# Reshaping a minibinder for a DUF86 protein

The target was a DUF86 domain-containing protein from Pseudonocardiales, possibly just one domain of it. Its binding site was largely helical, with hydrophobic side chains bordered by charged ones, and the starting design was a three-helix minibinder of 86 residues.

Target sequence: MCSDLYEHLDEAESLADKTQGWYREDVDTARKLIPDLVLVIRGLLLEHQVAPSGDCRICTSAWPCPVVTTIHGLIKDPDREFVALVNRAHNGG

Starting binder: SNKKKKEEAEEEEELIEETAEALEEKLQKLLDKVEENPTEENIKEFAKMIILAAAAIKMARPPPGGKGPPMDDIELLEDMLEALRQ

In silico complex, binder last:
Amino acid sequence: MCSDLYEHLDEAESLADKTQGWYREDVDTARKLIPDLVLVIRGLLLEHQVAPSGDCRICTSAWPCPVVTTIHGLIKDPDREFVALVNRAHNGG
Amino acid sequence: SNKKKKEEAEEEEELIEETAEALEEKLQKLLDKVEENPTEENIKEFAKMIILAAAAIKMARPPPGGKGPPMDDIELLEDMLEALRQ
């Protein structure tokens, strides 16, 4: 299960690196990948719900946690959420 | 069982589905643009969203060892962000 997730992410990165010369096969691969990524993101949102305390059930930090705010930001403002993601990774390291 | 608790859970589930549907719709629209006109610019727009989605997942589910994403992933995200700003 976990190794399957990282294989999907590796495939996503491979498509992203290939910014020239996409063929029909590349479009087909990307179209299959989208529902898989969305399914994982749906699962993350279900796991990272607010507890009665007001904290995230998984992170134990204040809700909305970094996972939820990053996912919501991908829709609204990807550039801002990317900066926030890098900052959280740097500080959490 | 508890009708009020069930209604609150259904509302949360609907919000989660609405968020997931919005993300999928955005990705599918960007891919449709690539399929219709496979320019480097259109491919880059789609690829950036895919990389950002993958990075968000890696942040939530880091590799074994319990730390955040590897520094190479962070560099890739920074390169993609810079390209988005063009």
């Amino acid at each position: 299960m976990c190794s399957d997730l990282y294989e999907h992410l590796d495939e996503a990165e491979s498509l992203a690196d290939k910014t020239q010369g996409w063929y029909r096969e590349d479009v087909d691969t990307a179209r299959k990948l989208i529902p898989d990524l969305v399914l994982v993101i749906r699962g993350l949102l279900l796991e990272h719900q607010v507890a009665p305390s007001g904290d995230c059930r998984i992170c134990t930090s204040a809700w909305p946690c970094p996972v939820v705010t990053t996912i919501h930001g991908l829709i609204k403002d990807p550039d801002r959420e990317f900066v926030a993601l890098v900052n959280r990774a740097h500080n959490g390291g | 069982s508890n009708k009020k608790k069930k209604e609150e859970a259904e509302e949360e589930e609907e919000l989660i589905e609405e968020t997931a549907e919005a993300l999928e719709e955005k990705l599918q629209k960007l891919l449709d643009k690539v399929e219709e006109n496979p320019t480097e610019e259109n491919i880059k727009e789609f690829a950036k969203m895919i990389i950002l989605a993958a990075a968000a997942i890696k942040m939530a589910r880091p590799p074994p060892g319990g730390k955040g994403p590897p520094m190479d992933d962070i560099e890739l995200l920074e390169d993609m962000l810079e390209a988005l700003r063009q």

All structures and binding effects here were computed, not measured in a laboratory. Each trial modified the best design so far, and only predicted improvements were carried forward.

## 1. E24L and P69A

The predicted affinity of the E24L/P69A variant came out about even with the starting design. Leucine rested against target V38 as glutamate had, suggesting that this contact needed no charge. The loop alanine gave up only a faint touch on target A89.

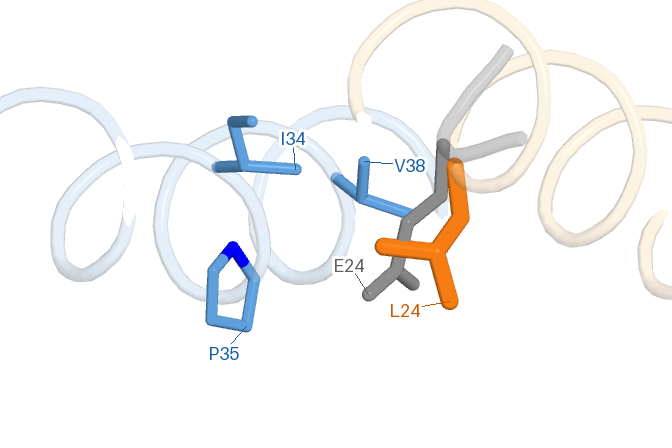
Binder E24L, with the old side chain in gray and the new in orange, beside target I34, P35 and V38 in blue. Each close-up shows one of several predicted models, with close polar atoms joined by dashes; a bond that most other predictions lack is treated as absent in the text.

## 2. A55P and L77I

A55P with L77I was predicted to make a far looser binder. A55 had grazed target L85 and L77 had leaned on target F82, but the variant could not be placed reliably. Proline lacks the backbone hydrogen that helices rely on and may have disrupted helix 2, though neither substitution was tested alone.

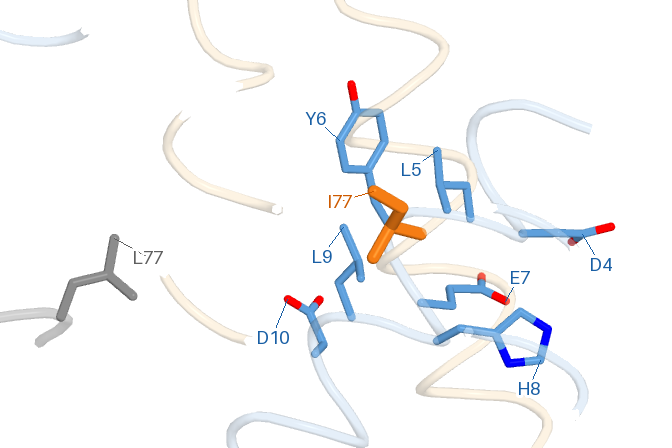
Binder L77I, overlaid on the earlier pose, with target L5, Y6 and L9.

## 3. L27K and I50Y

L27K and I50Y yielded a looser binder in the prediction. Position 27 moved from target I34 to V38, while tyrosine spread beyond target A12 to L9 and E13. The binder shifted, pulling its I16 off target L45, L46 and Q49. Added charge or bulk may have fitted this hydrophobic face poorly.

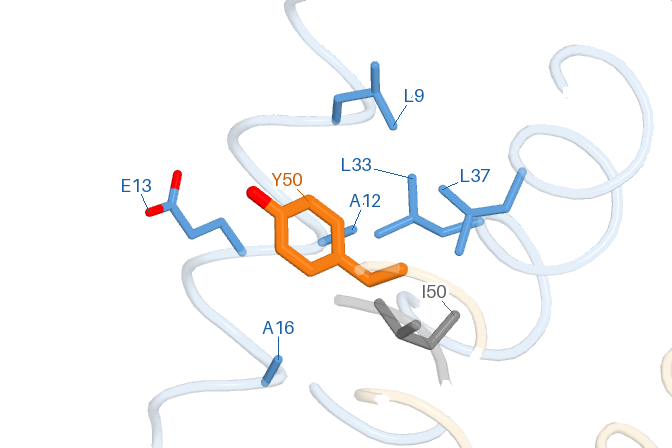
Binder I50Y near target L9, A12 and E13.

## 4. E35R and I43V

Introduced together, E35R and I43V severely impaired predicted binding, leaving no dependable pose. E35 had formed salt bridges with target R24 and R31, so arginine plausibly turned attraction into repulsion. Shortening I43, which had lain against target T19 and W22, could also have contributed.

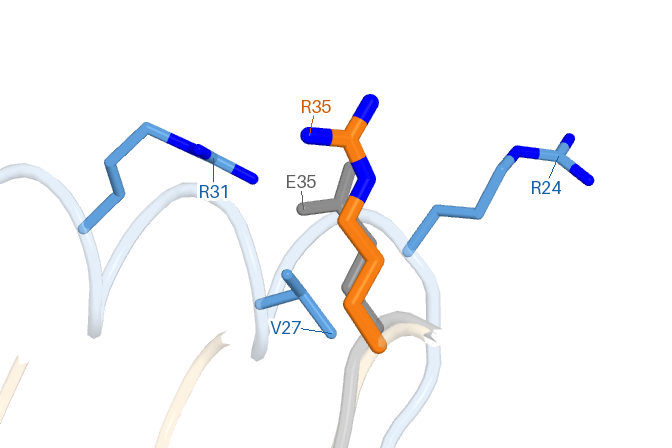
Binder E35R with target R24, V27 and R31.

## 5. T19I and D73P

In the T19I/D73P variant, predicted recognition of the target improved. D73 had sat near the like-charged target E13, whereas proline, in a shifted pose, met target V50 and W63. Binder L76 also reached W63. Isoleucine only brushed target L45 and I75, where threonine had packed. Less repulsion and new hydrophobic contacts may explain the pair's gain, and both substitutions were kept.

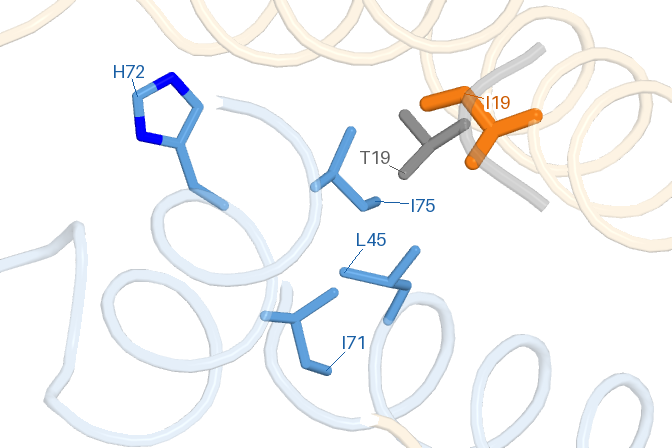
Binder T19I near target L45, I71, H72 and I75.

## 6. E12L, I51D and L52Q

The computed affinity of the E12L/I51D/L52Q variant roughly matched the best design so far. Position 12 stayed peripheral, and aspartate retained the contacts with target A16 and F82. Glutamine exchanged packing against target L74, E81 and F82 for hydrogen bonds to the backbone of D77 and P78, perhaps an even trade.

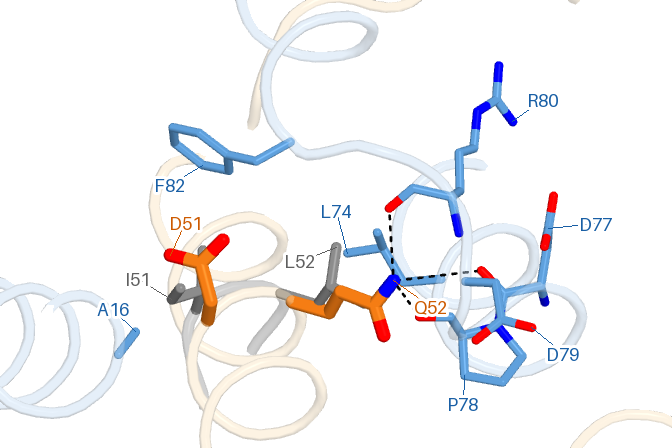
Binder L52Q and I51D with target A16, D77, P78 and F82.

## 7. E40D and R61K

E40D with R61K was predicted to make the binder neither appreciably tighter nor looser. The shorter aspartate lost a hydrogen bond to target Q20, apparently a dispensable one. Lysine grazed target Y6, where arginine had no stable contact in this pose.

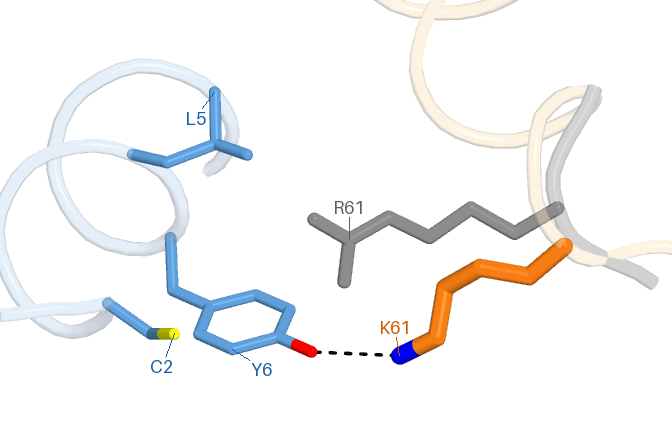
Binder R61K near target C2, L5 and Y6.

## 8. P62N and K67G

P62N and K67G, both in a binder loop, yielded a tighter predicted binder. Neither original residue had steadily engaged the target, and asparagine did not either. Glycine, however, skimmed the target around P64 and P66, and binder G68 gained a backbone-to-backbone hydrogen bond with target P64. Glycine's flexibility may have let the loop settle closer. Both substitutions were carried forward.

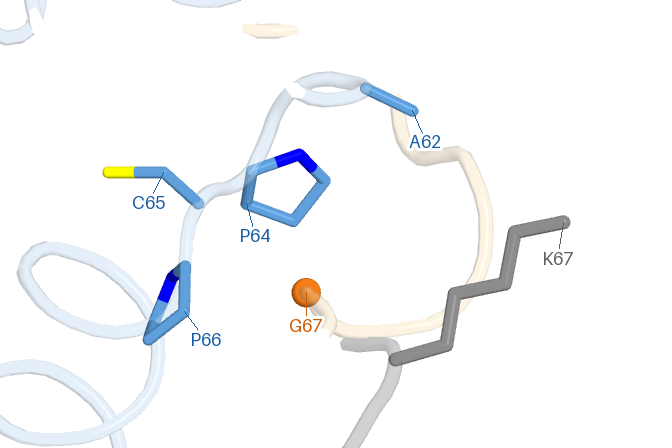
Binder K67G beside target A62, P64, C65 and P66.

## 9. L23N and A56E

L23N and A56E together greatly weakened modelled binding, and no reliable complex emerged. L23 had nestled against target V38 and I41, while A56 had lightly touched target T70, I71 and L74. Burying an amide or a charge on such hydrophobic surfaces was probably costly, and either could have been responsible.

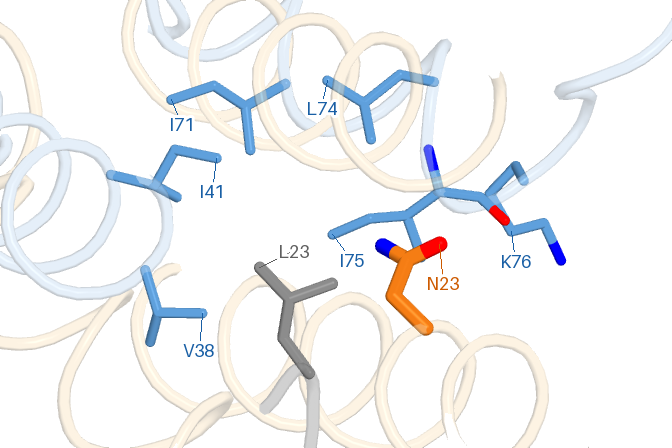
Binder L23N, overlaid on the earlier pose, with target V38, I41 and I75.

## 10. A53V and L76T

In the A53V/L76T variant, predicted recognition about equalled that of the best design so far. Valine firmed up light contacts with target L37 and I41. Threonine kept target W63 but lost leucine's reach to P64, V68 and H72. Gain and loss may have cancelled.

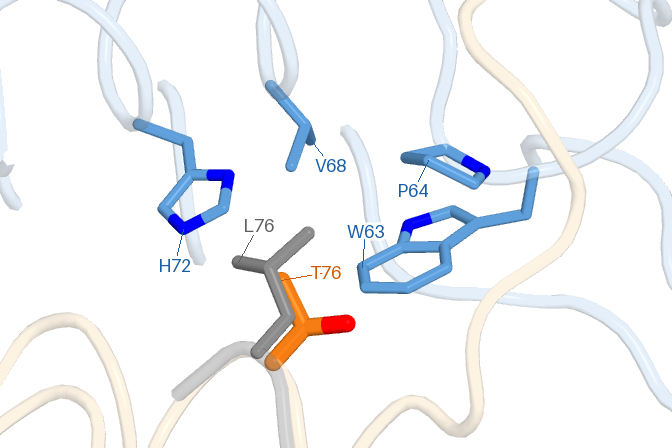
Binder L76T with target W63, P64, V68 and H72.

## 11. E24A and A54D

The modelled affinity of the E24A/A54D variant came out about even. Alanine at position 24 loosened the contact with target V38. Position 54, formerly just touching target L9 and A12, now placed an acid beside target E13. The contacts did not explain why this like-charge pairing was tolerated.

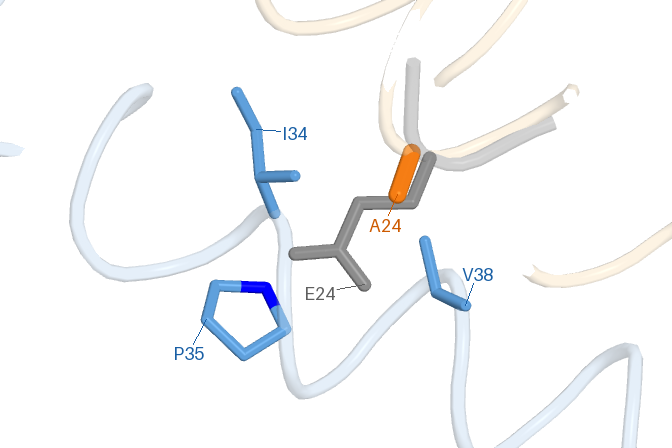
Binder E24A near target I34, P35 and V38.

## 12. E13I and Q28M

E13I with Q28M left the binder about as tight as before in the prediction. Isoleucine took over glutamate's contact with target L46. Methionine gave up a hydrogen bond to target R31 but lay along R31, I34 and P35, which possibly compensated.

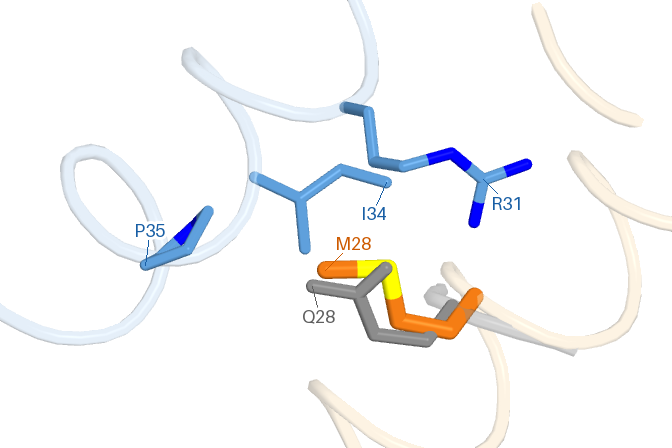
Binder Q28M beside target R31, I34 and P35.

## 13. R61K and G67Y

R61K and G67Y yielded a binder predicted to be roughly equivalent to the best design so far. Lysine swapped arginine's hydrogen bond to target Y6 for packing against L5. Tyrosine reached target S61, while binder G68 lost its backbone hydrogen bond, suggesting that this bond was not essential.

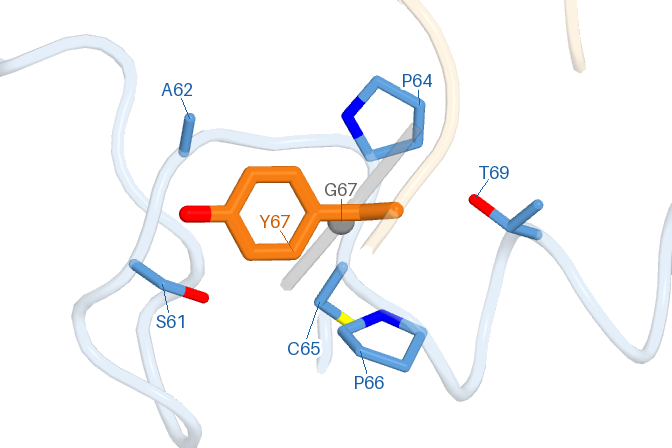
Binder G67Y near target S61, P64 and P66.

## 14. E13I, E24R and A54V

Introduced together, E13I, E24R and A54V improved predicted binding. Positions 13 and 24 kept their respective target partners, L46 and V38, while valine pressed against target L9 and E13 where alanine had made only glancing contacts. Better filling there was a plausible reason, although no variant isolated it. All three substitutions were kept.

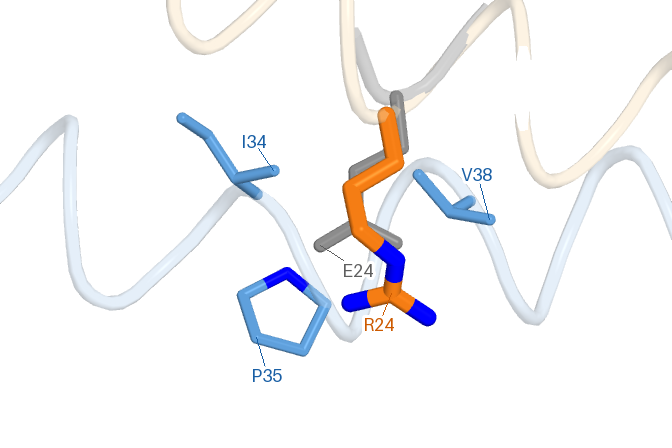
Binder E24R with target I34, P35 and V38.

## 15. E40D, F46L and I51F

In the E40D/F46L/I51F variant, predicted recognition was poorer than in the best design so far. Aspartate left target T19, and leucine kept target W22 but lost A30 and I34. Binder Q28 and L31 also shed contacts. The new phenylalanine added target L85 and V86, apparently without making up the difference.

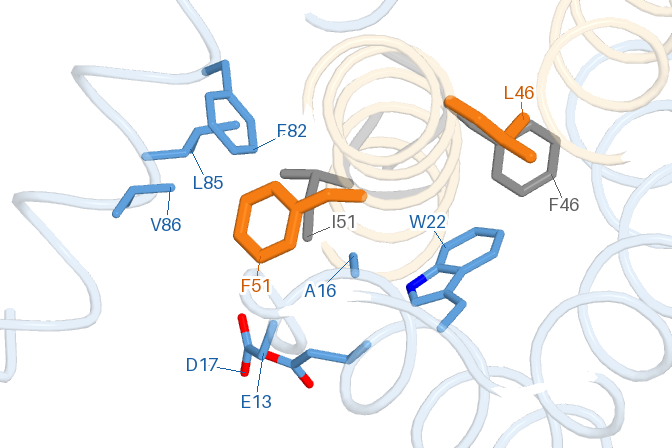
Binder I51F and F46L with target A16, W22, F82, L85 and V86.

## 16. E40D, F46L and R61K

The predicted affinity of the E40D/F46L/R61K variant came out behind the best design so far. The losses at positions 40 and 46 recurred, and lysine touched target Y6 without arginine's hydrogen bond. Because E40D and R61K had been tolerated together in trial 7, losing the aromatic ring was the likeliest cause, though that comparison involved an earlier design.

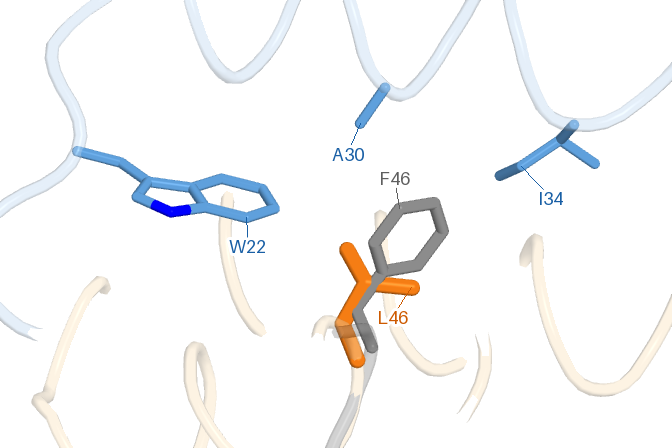
Binder F46L beside target W22, A30 and I34.

## 17. A47S and I51F

A47S with I51F made little difference to predicted binding strength. Both positions still met target A16, although position 51 lost target F82. Tolerance of I51F here further implicated F46L in trial 15.

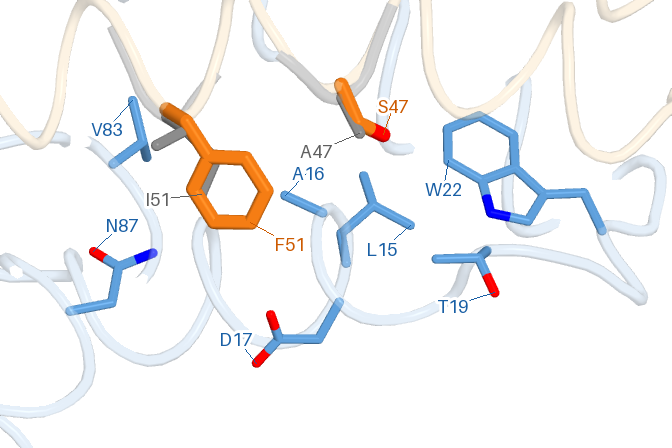
Binder I51F and A47S near target A16, T19 and W22.

## The resulting design

The best design overall came from trial 14 and carried E13I, T19I, E24R, A54V, P62N, K67G and D73P. It was predicted to bind far better than the start, with a confidently modelled interface.

Final binder: SNKKKKEEAEEEIELIEEIAEALREKLQKLLDKVEENPTEENIKEFAKMIILAVAAIKMARNPPGGGGPPMDPIELLEDMLEALRQ

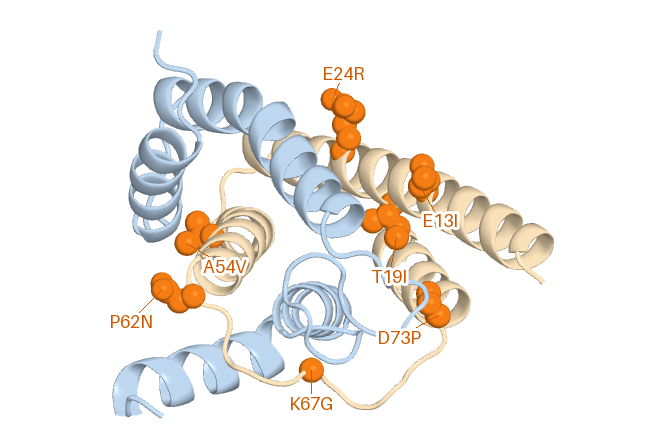
The final complex, with the target in pale blue, the binder in pale orange and side chains that differ from the start as orange spheres.

## What this target wants from a binder

The predictions favored a broad hydrophobic face: binder L23 against target V38 and I41, L27 against target I34 and L37, I50 against target A12 and A16, and an aromatic F46 spanning target W22, A30 and I34. At the edge, they favored an acidic E35 facing target R24 and R31.

The favored combinations also included valine at binder position 54, a glycine-rich loop close to the target, and P73 and L76 against target W63. Binder positions 24, 51 and 61 accepted varied side chains.

Because substitutions came in groups, individual liabilities remain inferences. The predictions argued against proline inside helix 2, polar or charged residues at binder positions 23, 27 and 56, a positive charge at 35, a smaller side chain at 46 and a bulky aromatic at 50.